Designing a minibinder against profilin

The surface of profilin that this binder covers runs from a short helix bearing an exposed phenylalanine, across neighboring strands, to the glycine-rich start of another helix. Lysines, arginines and aspartates lie among these features. The binder, 81 residues long, meets them mainly with its first and third helices.

Profilin sequence: MSWDSYISSLTQSEWVDDAVILGATPGQESIWASAPGGWLSGVTAAEVKAILNTDRGKLFCNGVTLAGKRCTVVRDALFVDGQFTMDVKMKTSEKEPDPFSLTIGKSISALIIAKGVKDAHGGKVNPPVFDMALYLRKMNM

Starting binder sequence: LEEIYRILNKNKDFSVNELKEALIIMARDPDMPERAADYIHFYKDMAEGKGDEKSARDYKELIDYIKSGDLEKFVRKLRSI

This is the structural model for those sequences.
Amino acid sequence: MSWDSYISSLTQSEWVDDAVILGATPGQESIWASAPGGWLSGVTAAEVKAILNTDRGKLFCNGVTLAGKRCTVVRDALFVDGQFTMDVKMKTSEKEPDPFSLTIGKSISALIIAKGVKDAHGGKVNPPVFDMALYLRKMNM
Amino acid sequence: LEEIYRILNKNKDFSVNELKEALIIMARDPDMPERAADYIHFYKDMAEGKGDEKSARDYKELIDYIKSGDLEKFVRKLRSI
Repeated sequence: MSWDSYISSLTQSEWVDDAVILGATPGQESIWASAPGGWLSGVTAAEVKAILNTDRGKLFCNGVTLAGKRCTVVRDALFVDGQFTMDVKMKTSEKEPDPFSLTIGKSISALIIAKGVKDAHGGKVNPPVFDMALYLRKMNM
Repeated sequence: LEEIYRILNKNKDFSVNELKEALIIMARDPDMPERAADYIHFYKDMAEGKGDEKSARDYKELIDYIKSGDLEKFVRKLRSI
């Protein structure tokens, strides 16, 4: 199954309109696949490294950035066994007034990020990301 | 803020009462009430996905109290659950 097929699986959700899958291995934080027409393809290796920082409290206090967009952390279980997901919300500005929800999931070797449609809250965006991260972990990936 | 983080993520040996008190602190802080509402909304969505209508209604009520600034009703409702 190609990585583009995994992206299509995520965007089949009525709540998800953008997604990206990246390498989570240090030195290999490159994009494997992304949804056409979205902006999650702009996520950088530096942003991935920051999300994978061991100091989780710092991320909760300071937030994270995705493709240059600042986000607050709503819930962080990215390194919690049996969960492996983190939920964030974009900060609003005059230029970007919509506080989109995003879910970040971690498999053994990949980071999966999905963006919610307008008005989708994190509990709508999380399940498909959670399921995919769990599936990939079962496949030793 | 880090203490609140540890409580909210429930991957540690924190009680339900410690979680409720962390949410009360967040809801009362003028810089954090939206974060408390967002956290609760996540679990409202999860309750809806499970068909747990009572929990979803309870969480919606809590969110409404935060948004209206009725923190006394928020605290009373949260502690009753």

All structures and outcomes here are computed rather than measured, with each change judged by how a predicted interface responds. Every trial is compared with the working design, the best sequence so far. Replacements are always in the binder; in what follows, residues numbered below 50 are the binder's and those above are profilin's.

The first trial changes tyrosine 5 to histidine, asparagine 11 to glutamate, asparagine 17 to proline and aspartate 38 to glutamate. The calculation favors the set, which becomes the working design. In the first helix, His5 keeps the tyrosine's contacts with profilin's Arg56, Gly57 and Phe60 but gives up Asp76. Loop position 11 leaves Val80, and position 17, in the second helix, has no lasting contact before or after. In the third helix, the longer Glu38 still lies against Val74 and forms a salt bridge with Lys89, and now also hydrogen-bonds to His121. That reach may help, but no single replacement can be credited.

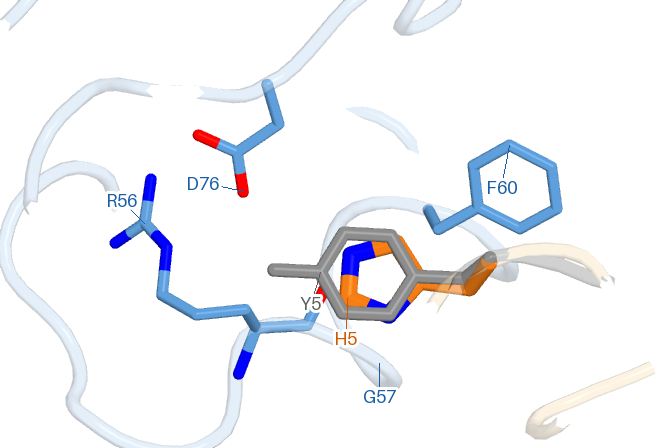
Tyrosine 5 to histidine beside profilin's Arg56, Gly57, Phe60 and Asp76, with the old side chain gray, the new one orange and target residues blue. These views use one predicted model apiece and draw its polar contacts as dashes; the description keeps to bonds found in a majority of the models.

The second trial makes two replacements, isoleucine 4 to leucine and phenylalanine 42 to histidine. They are strongly disfavored, and no reliable complex is predicted. In the working design, Ile4 touches profilin's Phe60, while Phe42, in the third helix, nestles among Arg75, Asp87, Gly122, Gly123 and Asn126. Glycines leave backbone exposed for a flat ring to cover, and the smaller, more polar histidine may do this poorly.

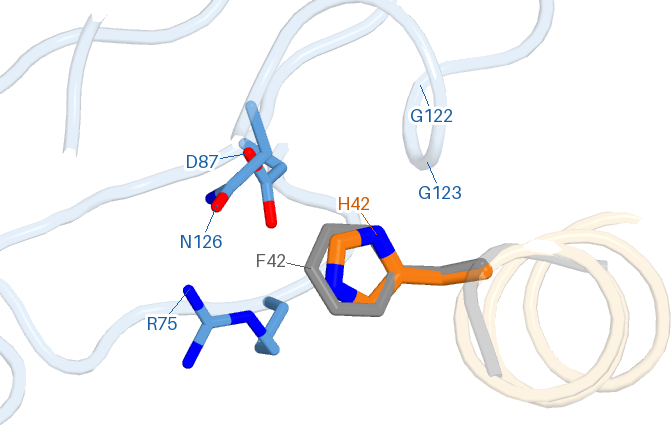
Phenylalanine 42 to histidine, with profilin's Arg75, Asp87, Gly122, Gly123 and Asn126.

Next come arginine 35 to lysine and glutamate 48 to aspartate, which the calculation disfavors. Arg35, in the third helix, rests against profilin's Phe60 and hydrogen-bonds to the backbone of both Phe60 and Val73; lysine keeps only the Phe60 interactions. The shorter Asp48 loses the salt bridge to Lys124, and Glu38 slips away from His121. Both replacements preserve charge, so shape and reach seem to matter too.

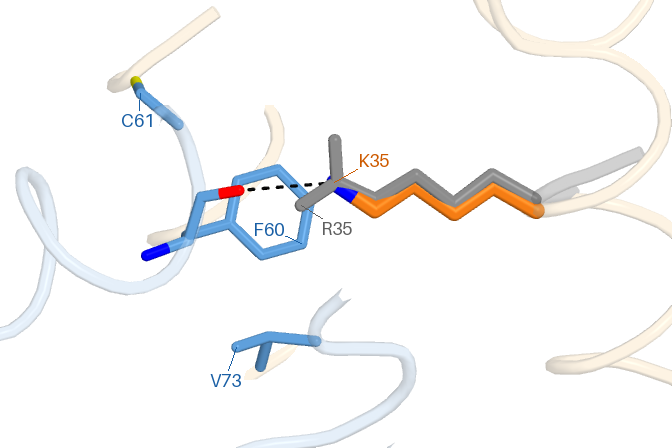
Arginine 35 to lysine, with profilin's Phe60, Cys61 and Val73.

The fourth trial combines glutamate 2 to isoleucine, leucine 8 to alanine, histidine 41 to asparagine and phenylalanine 42 to tyrosine. The result is heavily disfavored, with no dependable placement of the binder. Removing Glu2 should ease repulsion from profilin's Asp55, but alanine shortens a side chain that covered Phe60, asparagine removes the ring beside His121, and tyrosine adds a hydroxyl at the closely surrounded position 42. Any of these could contribute.

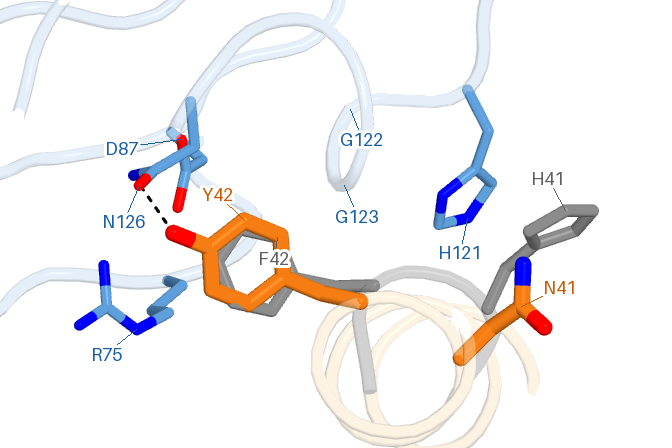
Phenylalanine 42 to tyrosine and histidine 41 to asparagine, with profilin's Arg75, Asp87, His121, Gly122, Gly123 and Asn126.

Changing histidine 41 to serine and phenylalanine 42 to serine is also disfavored by a wide margin. The prediction cannot settle on a complex. The original neighboring rings cover profilin's His121 and the glycines after it, and serines are probably too small to take over that surface.

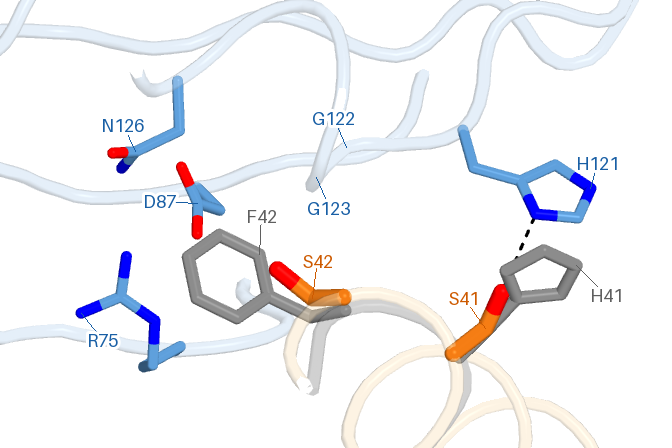
Histidine 41 to serine and phenylalanine 42 to serine, with profilin's Arg75, Asp87, His121, Gly122, Gly123 and Asn126.

The sixth trial takes glutamate 38 to leucine and tyrosine 39 to tryptophan, and the calculation strongly disfavors it. Leu38 still touches profilin's Val74 and Lys89 but loses the salt bridge and all contact with His121. Trp39, like the tyrosine, only grazes Val74 and Arg75. Elsewhere Arg35 picks up Thr72 and Ile4 leaves Phe60. Nonpolar contact at 38 seems a poor substitute for charge pairing, though the bulkier tryptophan may share the blame.

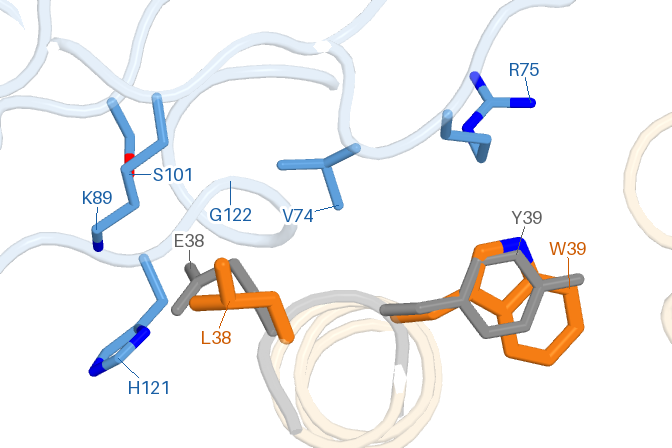
Glutamate 38 to leucine and tyrosine 39 to tryptophan, with profilin's Val74, Arg75, Lys89, Ser101, His121 and Gly122.

With glutamate 38 to isoleucine and glutamate 48 to tryptophan, the design is again strongly disfavored. Its position on profilin becomes uncertain, so new contacts cannot be read. The glutamates paired with the target's Lys89 and Lys124, and losing both salt bridges is a plausible cause.

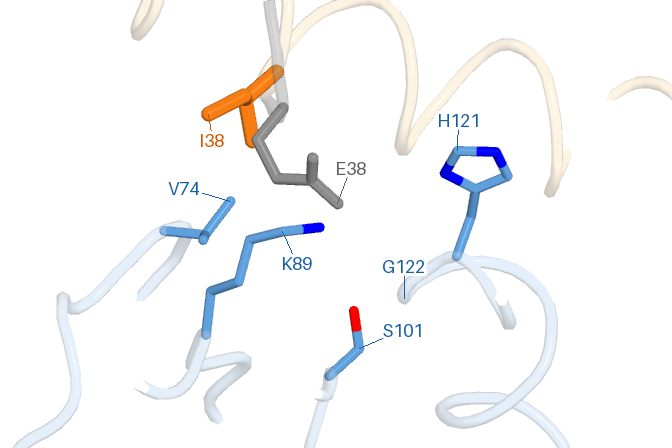
Glutamate 38 to isoleucine, with profilin's Val74, Lys89, Ser101, His121 and Gly122.

The eighth trial changes glutamate 2 to tyrosine and methionine 46 to leucine. The calculation is essentially indifferent, and the working design stays. Glu2 touched profilin's Gly57 and sat near the like-charged Asp55. Tyr2 keeps Gly57, adds Cys61, and hydrogen-bonds to Asp55 and the backbone of Lys58. Meanwhile position 46 gives up Asn126 and only brushes Gly123. A gain and a loss may cancel, or neither may matter much.

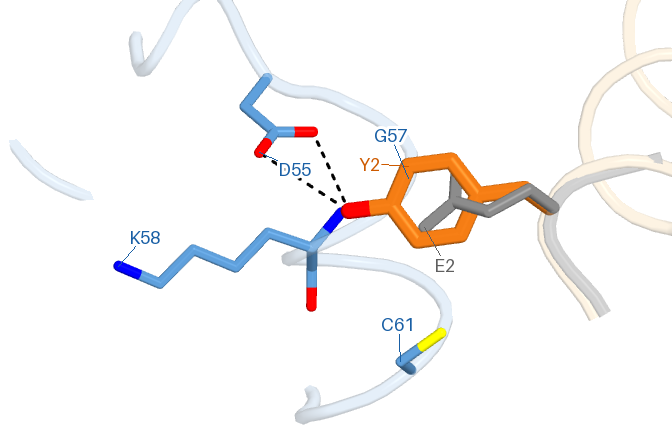
Glutamate 2 to tyrosine, with profilin's Asp55, Gly57, Lys58 and Cys61.

Asparagine 9 to leucine and glutamate 38 to valine follow, and are heavily disfavored. No trustworthy complex emerges. Asn9 had only a faint association with profilin's Asp76 and Val80, so suspicion falls more on valine, which cannot pair with Lys89 and is poorly suited to a helix.

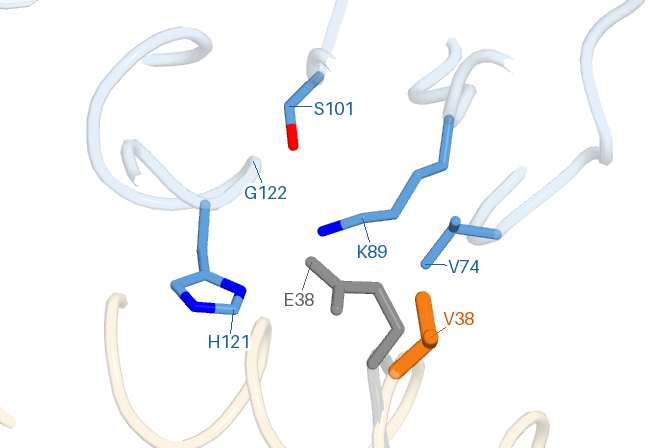
Glutamate 38 to valine, with the variant laid onto the earlier design's pose beside profilin's Val74, Lys89, Ser101, His121 and Gly122.

The tenth trial changes leucine 1 to methionine and lysine 12 to glutamine. This pair is favored and joins the working design. At the binder's tip, Met1 lies against profilin's Phe60 and Cys61, as leucine did. Loop position 12 loses a slight touch with Gln83, and Met46 gains contact with Pro127. Flexible methionine may fit the nonpolar patch better, but the contacts offer no clear explanation.

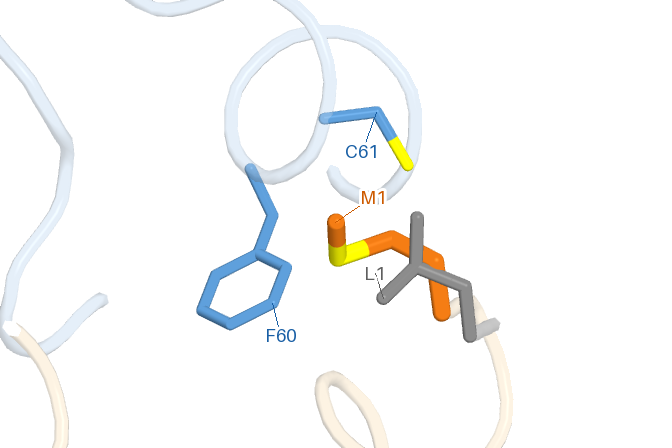
Leucine 1 to methionine, with profilin's Phe60 and Cys61.

Methionine 1 to glutamate, histidine 5 to isoleucine, glutamate 38 to alanine and histidine 41 to tyrosine are then tried together. The calculation strongly disfavors them and finds no convincing binding arrangement. A charge replaces the nonpolar contact with profilin's Phe60 and Cys61, the rings beside Arg56 and His121 are exchanged, and Lys89 loses its partner at 38. With both ends of the interface altered, the cause cannot be located.

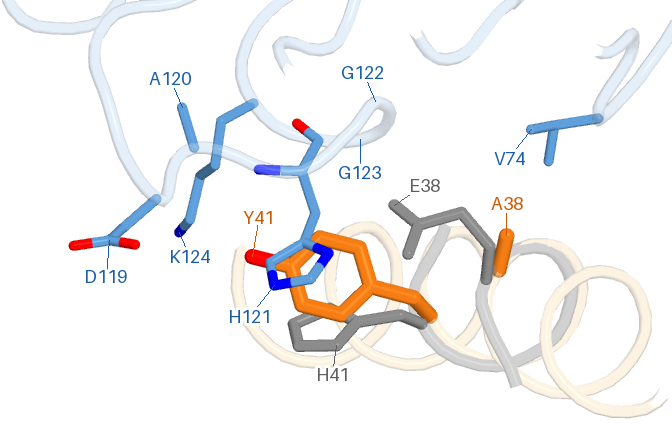
Glutamate 38 to alanine and histidine 41 to tyrosine, with the variant laid onto the earlier design's pose beside profilin's Val74 and Asp119 through Lys124.

The twelfth trial, glutamate 11 to lysine with phenylalanine 42 to proline, is disfavored by a large margin. The binder again has no reliable placement. Glu11 only skimmed profilin's Gln83, so proline is the likelier problem: it removes the ring covering Gly122 and Gly123, and it lacks the backbone hydrogen that a helix needs.

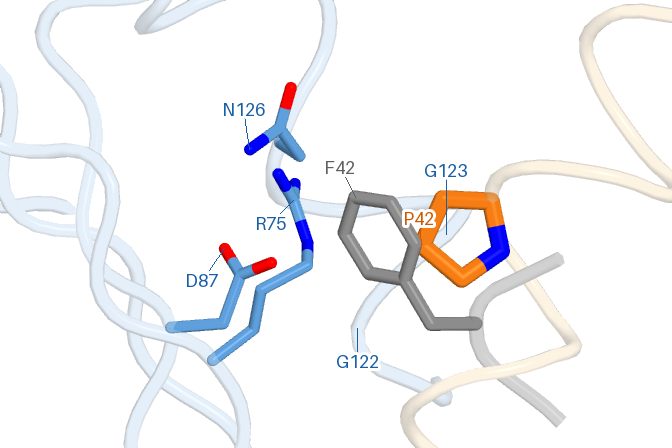
Phenylalanine 42 to proline, with profilin's Arg75, Asp87, Gly122, Gly123 and Asn126.

Asparagine 9 to arginine and glutamate 38 to serine come next, and the calculation weighs heavily against them. Arg9 now meets profilin's Arg56, bringing positive charges together. Ser38 keeps Val74 and hydrogen-bonds to Lys89, but loses the salt bridge and His121. A neutral hydrogen bond may not make up for an ion pair, although the arginine could also be costly.

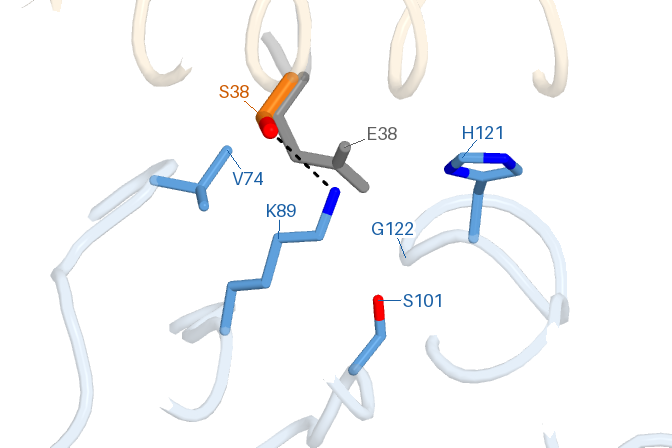
Glutamate 38 to serine, with profilin's Val74, Lys89, Ser101, His121 and Gly122.

The fourteenth trial changes proline 33 to alanine and glutamate 38 to aspartate. The calculation favors it, and both replacements are carried forward. Position 33, early in the third helix, makes no lasting target contact as either residue. Asp38, the starting residue restored, keeps Val74 and the Lys89 salt bridge while releasing His121. The binder's His41 now hydrogen-bonds to His121, and new salt bridges join Glu34 to Lys89 and Glu11 to Arg75. The helix may be seated a little differently. Since each acid at 38 has appeared in a favored combination, the charge seems more important than the length.

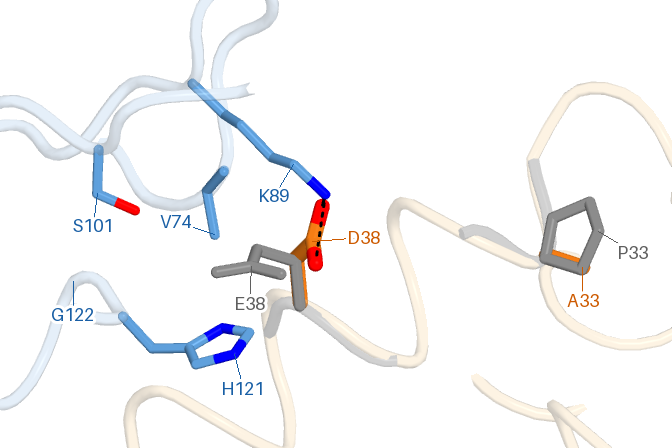
Glutamate 38 to aspartate and proline 33 to alanine, with profilin's Val74, Lys89, Ser101, His121 and Gly122.

Tyrosine 43 to arginine with aspartate 45 to phenylalanine, both in the third helix, is strongly disfavored. Tyr43 lay against profilin's Arg75 and hydrogen-bonded to it; arginine, sharing that residue's charge, holds no contact. Phe45 keeps Gly123 and Lys124 and adds Pro127, but cannot make aspartate's hydrogen bond to the Gly123 backbone. The Glu48 salt bridge to Lys124 also goes. The lost polar interactions appear to outweigh the additions, which include His5 reaching Asp76.

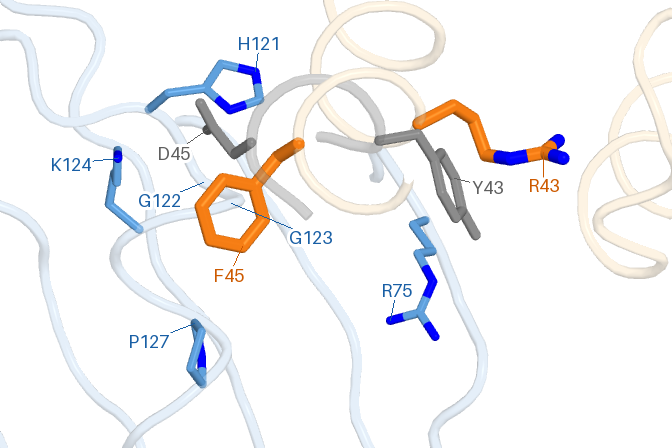
Aspartate 45 to phenylalanine and tyrosine 43 to arginine, with profilin's Arg75, His121 through Lys124, and Pro127.

The sixteenth trial changes phenylalanine 42 to aspartate and tyrosine 43 to phenylalanine, and is heavily disfavored. Asp42 forms a salt bridge with profilin's Arg75 and a hydrogen bond to the Gly123 backbone, but sits against the like-charged Asp87 and loses Asn126. Phe43 still touches Arg75, without the hydrogen bond. Gln12 and Tyr39 also engage Arg75, while Glu11 loses its salt bridge there and Glu2 moves clear of Asp55. The new polar bonds apparently do not repay the loss of the ring and the hydroxyl.

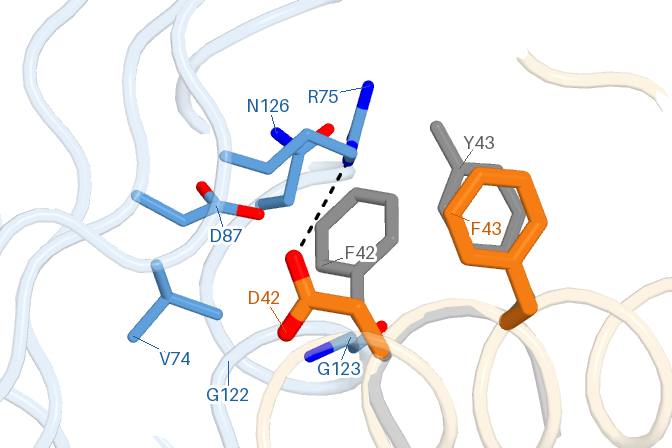
Phenylalanine 42 to aspartate and tyrosine 43 to phenylalanine, with profilin's Val74, Arg75, Asp87, Gly122, Gly123 and Asn126.

The best design overall is the one from the fourteenth trial. It is strongly favored over the start, and its interface is predicted with confidence. It differs from the start in carrying Met1, His5, Glu11, Gln12, Pro17 and Ala33.

Final binder sequence: MEEIHRILNKEQDFSVPELKEALIIMARDPDMAERAADYIHFYKDMAEGKGDEKSARDYKELIDYIKSGDLEKFVRKLRSI

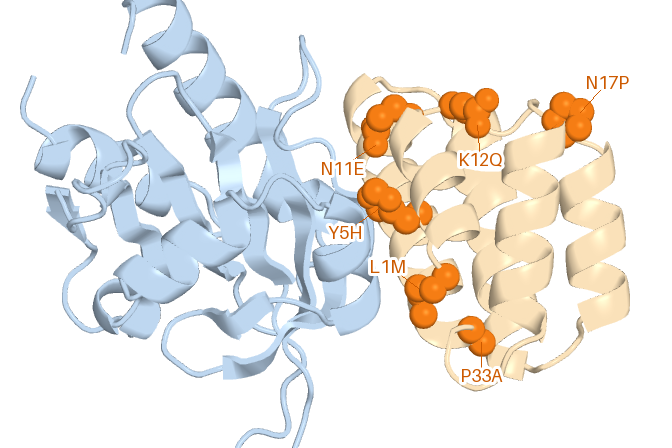
The whole final complex, with profilin pale blue, the binder pale orange and side chains that differ from the start as orange spheres.

The predictions favor a binder that surrounds profilin's Phe60 with nonpolar and ring side chains, here Met1, Ile4, His5, Leu8 and Met32, while Arg35 bonds to the backbone of Phe60 and Val73. Along the third helix they favor phenylalanine at 42 over the target's glycines, flanked by histidine at 41 for His121 and tyrosine at 43 for Arg75. Acids meet the basic residues: aspartate or glutamate at 38 and glutamate at 34 for Lys89, glutamate at 11 for Arg75, and glutamate at 48 for Lys124, with Asp45 bonding to the Gly123 backbone.

The clearest things to avoid are replacing Phe42 and removing the charge at 38, since every variant that does either is strongly disfavored. The predictions also lean against shortening residues 35 and 48 or placing a positive charge at 43. Because all replacements are made in combination, these preferences are inferences from patterns rather than isolated effects.